# Fitting a minibinder to the helices of CsoR

The surface this binder covers on CsoR, a copper-sensing transcriptional repressor, is almost entirely helical. It offers a stretch of hydrophobic side chains bordered by mostly acidic ones, and the 78-residue minibinder lays its helices 1 and 4 against it.

Target sequence: MSATNPESTESPACENHTHGYGENKAKYLARMRRIEGQARGIHRMIDEDQYCIDILTQVSAVRSALENVALALLEDHIDHCVADAVEEGGEMAEEKLTEAMDAIRRMVKS

Starting binder: MSPSEIAEKLIKAWKKSPGALADVVEKLLKENKDVKSPRLRRRIKRLIKKIKKKGKATKKEHSRLLILGVKLLKKISQ

The two are predicted to dock like this:
Amino acid sequence: MSATNPESTESPACENHTHGYGENKAKYLARMRRIEGQARGIHRMIDEDQYCIDILTQVSAVRSALENVALALLEDHIDHCVADAVEEGGEMAEEKLTEAMDAIRRMVKS
Amino acid sequence: MSPSEIAEKLIKAWKKSPGALADVVEKLLKENKDVKSPRLRRRIKRLIKKIKKKGKATKKEHSRLLILGVKLLKKISQ
């Protein structure tokens, strides 16, 4: 069974937006698999009683990797959902723009 | 200027034009030369040069420059 359904698949971040996802889905999944491996590495470091500071260094690396995935997803969202909506105008465009700006604000604060 | 204020400038410039966005990001680069991010800085400079040479940006380039600007801002804020 395919885990991917690029047509009308509902996305929590952007309803009915499969194009940004679908074109890059495999790339994002591969990056997440790498991050999962990094997280399992941290689990092992703790289990082996490794030095706390070394563990914190690895935690920081995982945070950065996740942040890069988040920024890539946001880029796709803006590219495919927000830019088109802004060009067309209206209430939908303002709502999508506000959501994107709020996401940027949250990322800047984190 | 606070990170939030810089974020607002990036968003506002993005809404205005690719050229306006390029100017804001370029200013961030110049004002923050001490930030250690050589790959990010190179990517930003290359994209700005491309946009200015063409006098326009594709939708993908426009979105990418905004996100690279946000990445730079996060590096500055660390």

Every structure and effect described here is computed, with nothing measured at the bench. Each mutant is built from, and compared with, the best binder so far, called the working design. Mutations are always in the binder.

## Salt bridges and the Val108 patch

The first mutant changes glutamate 8 to tyrosine and lysine 74 to isoleucine, and is predicted to perform far worse than the starting binder. Originally, Glu8 forms a salt bridge with target Arg105, while Lys74 pairs with target Glu67 and hydrogen-bonds to the backbone of target Met107. The mutant cannot be placed reliably, but losing the complementary charges is a plausible cause.

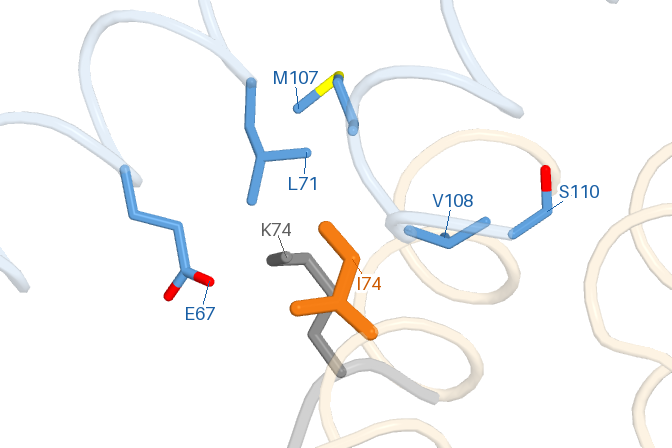
Lysine 74 to isoleucine near target Glu67 and Met107, with the old side chain gray, the new one orange and target residues blue. In every panel, a dashed line is a polar contact in that particular model; the description keeps to bonds found in a majority of the models.

With arginine 64 to valine and leucine 73 to aspartate in place, predicted binding falls sharply. Arg64 normally pairs with target Glu75, and Leu73 rests on target Val108. No dependable complex emerges, perhaps because valine cannot form the salt bridge and aspartate puts a charge against a hydrophobic patch.

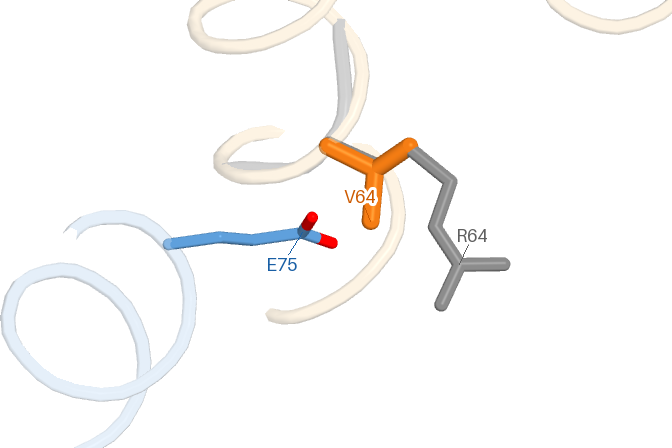
Arginine 64 to valine beside target Glu75, overlaid on the earlier design's pose.

Arginine 64 to glycine with leucine 73 to methionine sends modelled binding far below that of the working design. Met73 still meets target Val108, but Gly64 hardly reaches target Glu75. The missing salt bridge and glycine's tendency to loosen helices may both contribute.

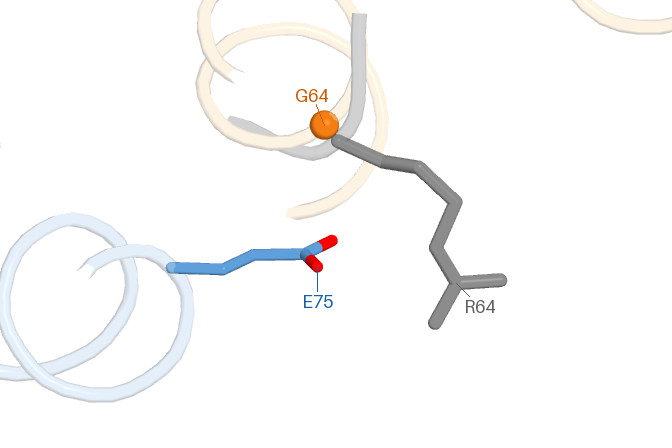
Arginine 64 to glycine beside target Glu75.

For lysine 15 to phenylalanine plus arginine 64 to tyrosine, the prediction is greatly weakened binding. In the working design Lys15 lies against target Leu97, and Arg64 offers target Glu75 a positive charge that tyrosine lacks. Where the new rings would sit remains uncertain.

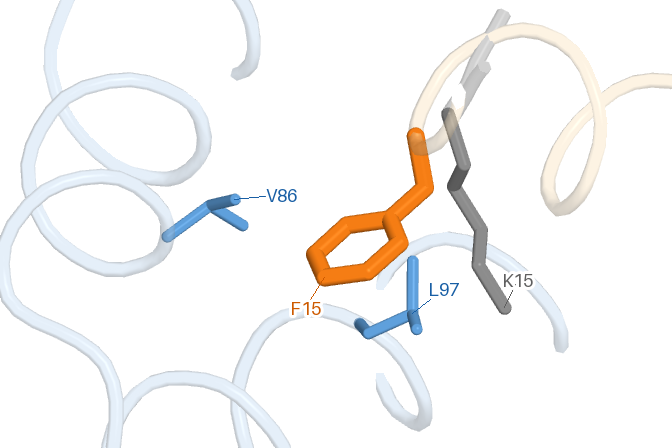
Lysine 15 to phenylalanine near target Val86 and Leu97.

## Along helix 4

The next mutant carries glutamate 8 to glutamine and lysine 59 to arginine, and its predicted binding is weaker. Neutral Gln8 only grazes target Arg105. Arg59 keeps lysine's hydrogen bond to the backbone of target Asp79, but trades a salt bridge with target Asp84 for bridges with Asp79 and Glu87. The new pairings apparently do not cover the losses.

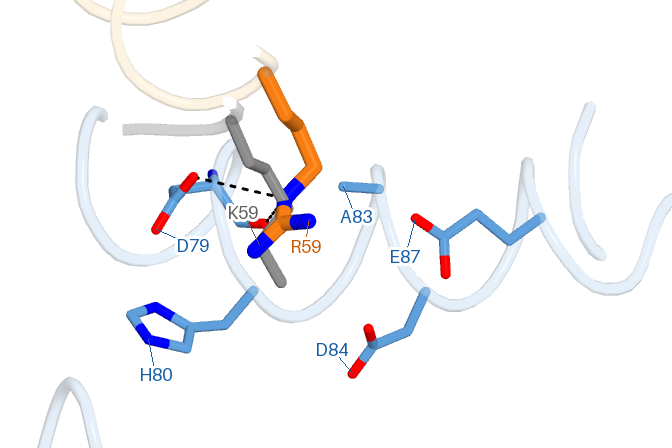
Lysine 59 to arginine among target Asp79, Ala83, Asp84 and Glu87.

The form with leucine 73 to phenylalanine and lysine 74 to histidine is expected to perform far worse. Its placement is unresolved. Phenylalanine may crowd target Val108, while histidine, shorter than lysine and mostly neutral, is probably a poor partner for target Glu67.

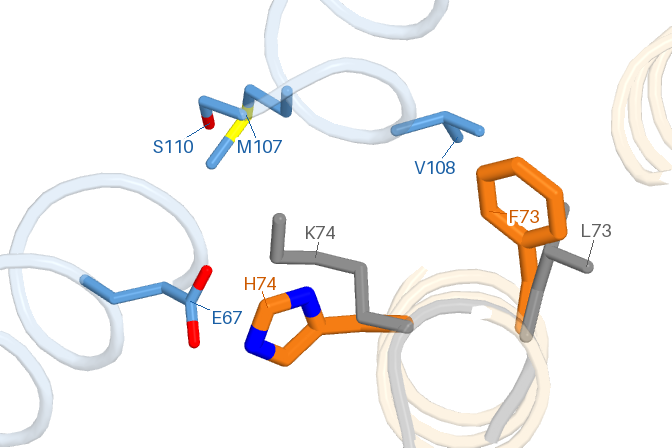
Lysine 74 to histidine and leucine 73 to phenylalanine near target Glu67, Met107 and Val108, overlaid on the earlier design's pose.

With proline 3 to glycine and valine 70 to tyrosine, computed binding drops steeply. Position 3 only brushes target Val108 either way. Val70 sits on target Ile104, whereas Tyr70 reaches target Leu71, Met107 and Val108 and hydrogen-bonds to Glu67 and the Met107 backbone. Binder Lys74 loses its own bond to that backbone, suggesting that the ring's contacts come at a neighbor's expense.

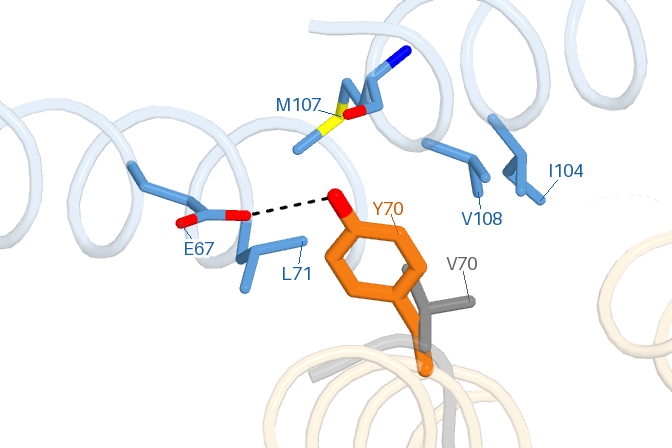
Valine 70 to tyrosine among target Glu67, Leu71, Ile104, Met107 and Val108.

Lysine 59 to arginine with valine 70 to alanine takes predicted binding a long way down. Arg59 pairs with target Glu87 but lets go of Asp79 and Asp84. Ala70 scarcely reaches target Ile104, probably leaving a gap that valine fills.

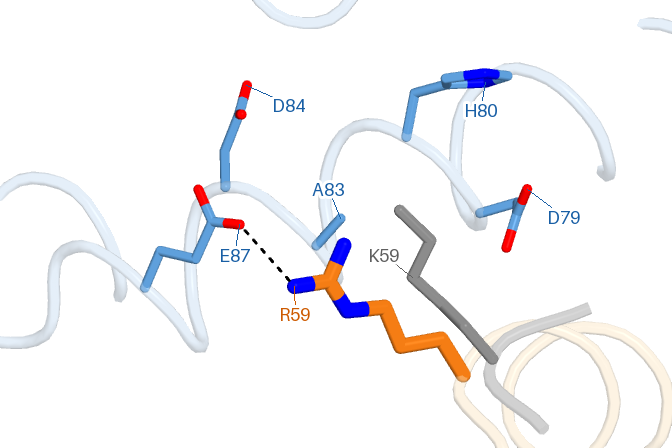
Lysine 59 to arginine near target Asp79, Ala83, Asp84 and Glu87.

For lysine 59 to arginine plus isoleucine 67 to methionine, the prediction is improved binding. Here Arg59 retains lysine's contacts with target Asp79, Ala83 and Asp84 and adds a salt bridge to Glu87. Met67 covers target Leu71, Leu74 and Glu75, as isoleucine does. Its flexibility may let arginine's broad charged tip span the acidic cluster, though neither mutation can be credited alone. Both enter the working design.

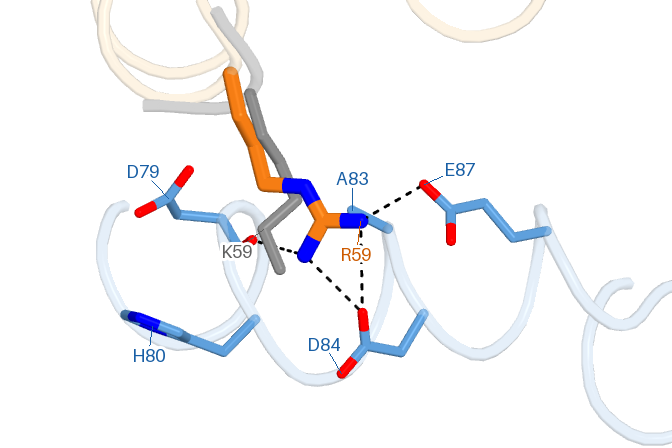
Lysine 59 to arginine with target Asp79, His80, Ala83, Asp84 and Glu87.

## Helix 1 and its neighbors on helix 4

Another mutant changes serine 4 to leucine and arginine 59 back to lysine, and its modelled binding is far weaker. Leu4 leans on target Arg105 and Lys109, giving up serine's hydrogen bond to Arg105. Lys59 keeps only target Ala83. Lost polar contacts at both sites are the likely cost.

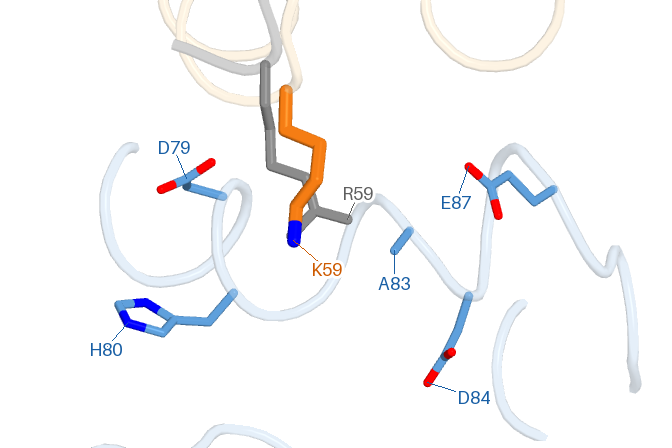
Arginine 59 to lysine near target Asp79, Ala83, Asp84 and Glu87.

The form with isoleucine 11 to leucine and lysine 71 to arginine is predicted to outperform the working design. Leu11 keeps target Leu97, Met101 and Ile104 and adds Ala100. Binder Arg71 still lies against target Leu71 and gains a hydrogen bond to Asn68. These conservative swaps seem to refine the fit while preserving its chemistry, and both are carried forward.

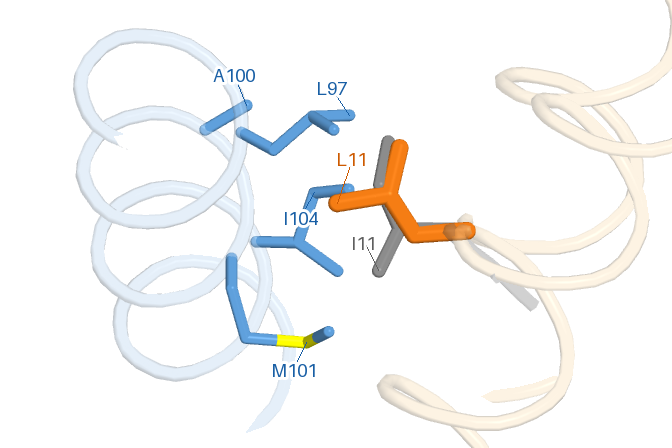
Isoleucine 11 to leucine among target Leu97, Ala100, Met101 and Ile104.

With arginine 64 to lysine and methionine 67 to tyrosine, predicted binding plunges, and no trustworthy arrangement is found. Both original residues touch target Glu75. Lysine preserves the charge, so its shorter reach or tyrosine's bulk may be responsible.

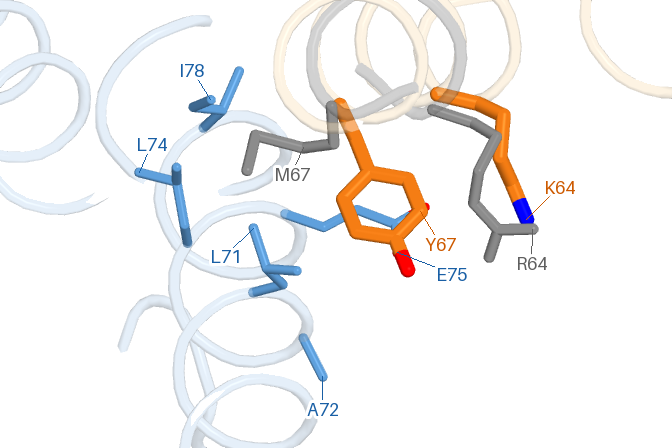
Methionine 67 to tyrosine and arginine 64 to lysine near target Leu71, Leu74 and Glu75.

Leucine 11 to proline with arginine 71 to leucine leaves computed binding far lower. Pro11 loses target Leu97 and Ala100, and proline probably distorts helix 1. The binder's new Leu71 still touches the target's Leu71 but cannot hydrogen-bond to target Asn68.

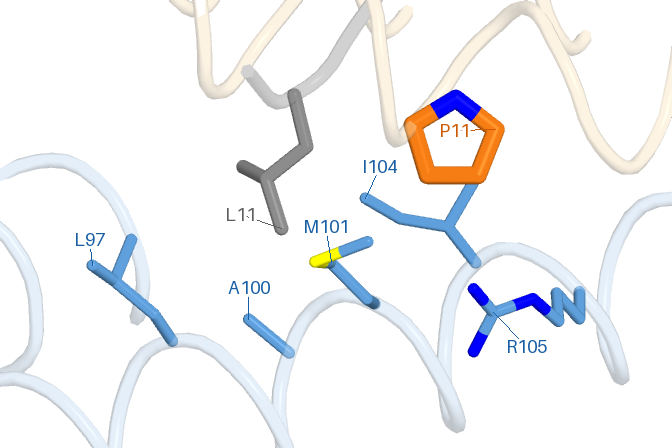
Leucine 11 to proline among target Leu97, Ala100, Met101 and Ile104.

For glutamate 8 to arginine plus leucine 66 to glutamine, the prediction is much weaker binding. In the working design, Glu8 meets target Met101 and Arg105, and Leu66 rests on target Ile78. The mutant's geometry is uncertain, but Arg8 could repel target Arg105, and polar glutamine likely suits Ile78 poorly.

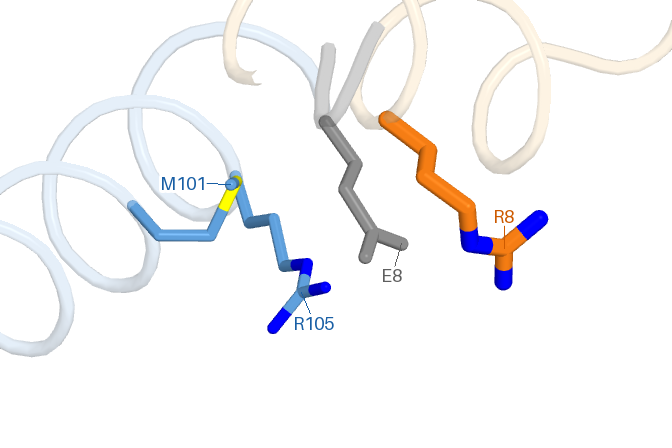
Glutamate 8 to arginine near target Met101 and Arg105, overlaid on the earlier design's pose.

## The hydrophobic face and its rim

The following mutant combines methionine 67 to tyrosine with leucine 73 to valine, and its expected binding is far weaker. Val73 still contacts target Val108, but Tyr67 loses target Leu74, and binder Arg71 loses its bond to target Asn68. The rigid ring may be unable to settle where methionine does.

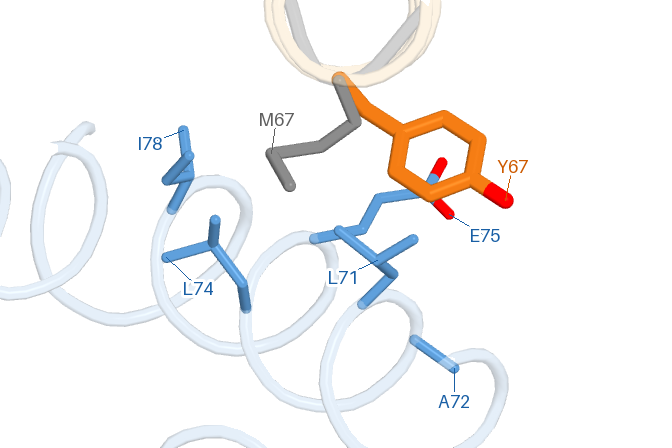
Methionine 67 to tyrosine near target Leu71, Leu74 and Glu75.

The form with tryptophan 14 to leucine and arginine 71 to glutamate is predicted to fare far worse, with no convincing placement. Trp14 spreads across target Ile78, Val82, Ala83 and Val86, probably more surface than leucine can cover. Glu71 also reverses the charge beside target Asn68, in an already acidic neighborhood.

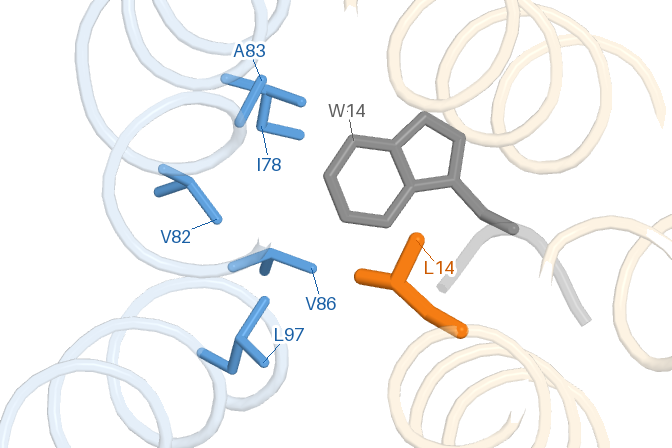
Tryptophan 14 to leucine among target Ile78, Val82, Ala83 and Val86.

With glutamate 8 to glycine and arginine 71 to serine, modelled binding falls. Gly8 makes little contact with target Met101 or Arg105, while Ser71 skims target Leu71 and loses Asn68. Both replacements appear too short to maintain the polar links.

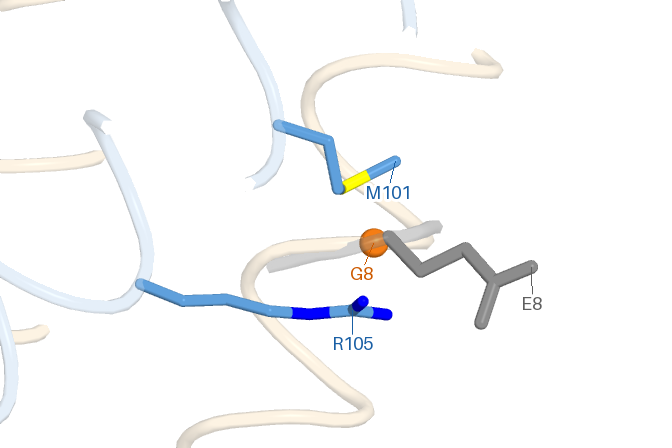
Glutamate 8 to glycine near target Met101 and Arg105.

Serine 4 to glutamate with serine 63 to arginine puts predicted binding far below that of the working design. Glu4 touches target Lys109 but lacks serine's hydrogen bond to Arg105. Arg63 replaces a hydrogen bond to target Asp79 with salt bridges to Glu75 and Asp79. Meanwhile, binder Leu11 loses target Leu97, Trp14 loses target Val86, and Arg59 loses its bond to the target backbone. The longer side chains may be nudging the interface out of alignment.

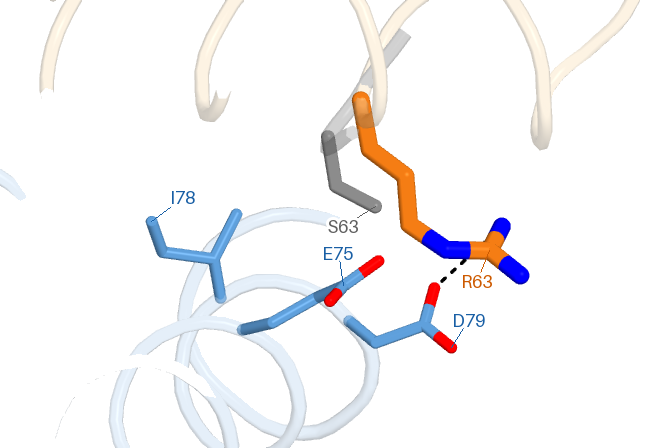
Serine 63 to arginine near target Glu75, Ile78 and Asp79.

## The whole interface

The best design carries isoleucine 11 to leucine, lysine 59 to arginine, isoleucine 67 to methionine and lysine 71 to arginine. It is predicted to bind far better than the start, with a confidently modelled interface.

Final binder: MSPSEIAEKLLKAWKKSPGALADVVEKLLKENKDVKSPRLRRRIKRLIKKIKKKGKATRKEHSRLLMLGVRLLKKISQ

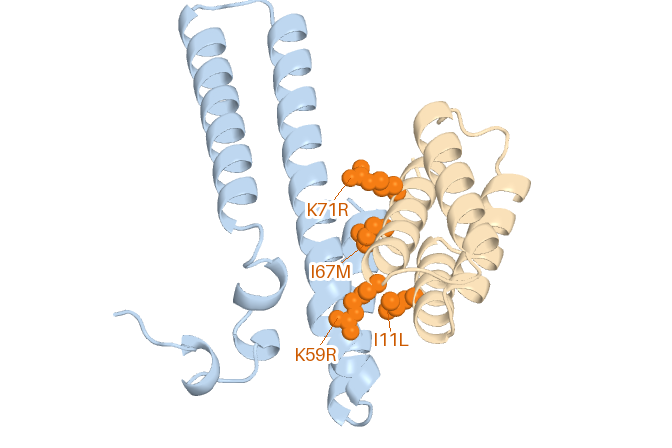
The final complex, with the target pale blue, the binder pale orange and side chains that differ from the start as orange spheres.

Because the mutations come in pairs, preferences at single positions are inferences. The predictions favor a closely fitted hydrophobic center: leucine at binder position 11 against target Leu97, Ala100, Met101 and Ile104, broad tryptophan at 14 over target Val82 and Val86, and flexible methionine at 67 on target Leu71 and Leu74. Binder Leu66, Val70 and Leu73 complete that surface.

Around it, they favor complementary polar groups: Arg59 for target Asp79, Asp84 and Glu87, Arg64 for target Glu75, Arg71 for target Asn68, Lys74 for target Glu67, and Glu8 for target Arg105, with small serines at binder positions 4 and 63. They disfavor removing those charges, placing aromatic rings at 67, 70 or 73, making the hydrophobic positions smaller or polar, and putting proline or glycine within the contact helices.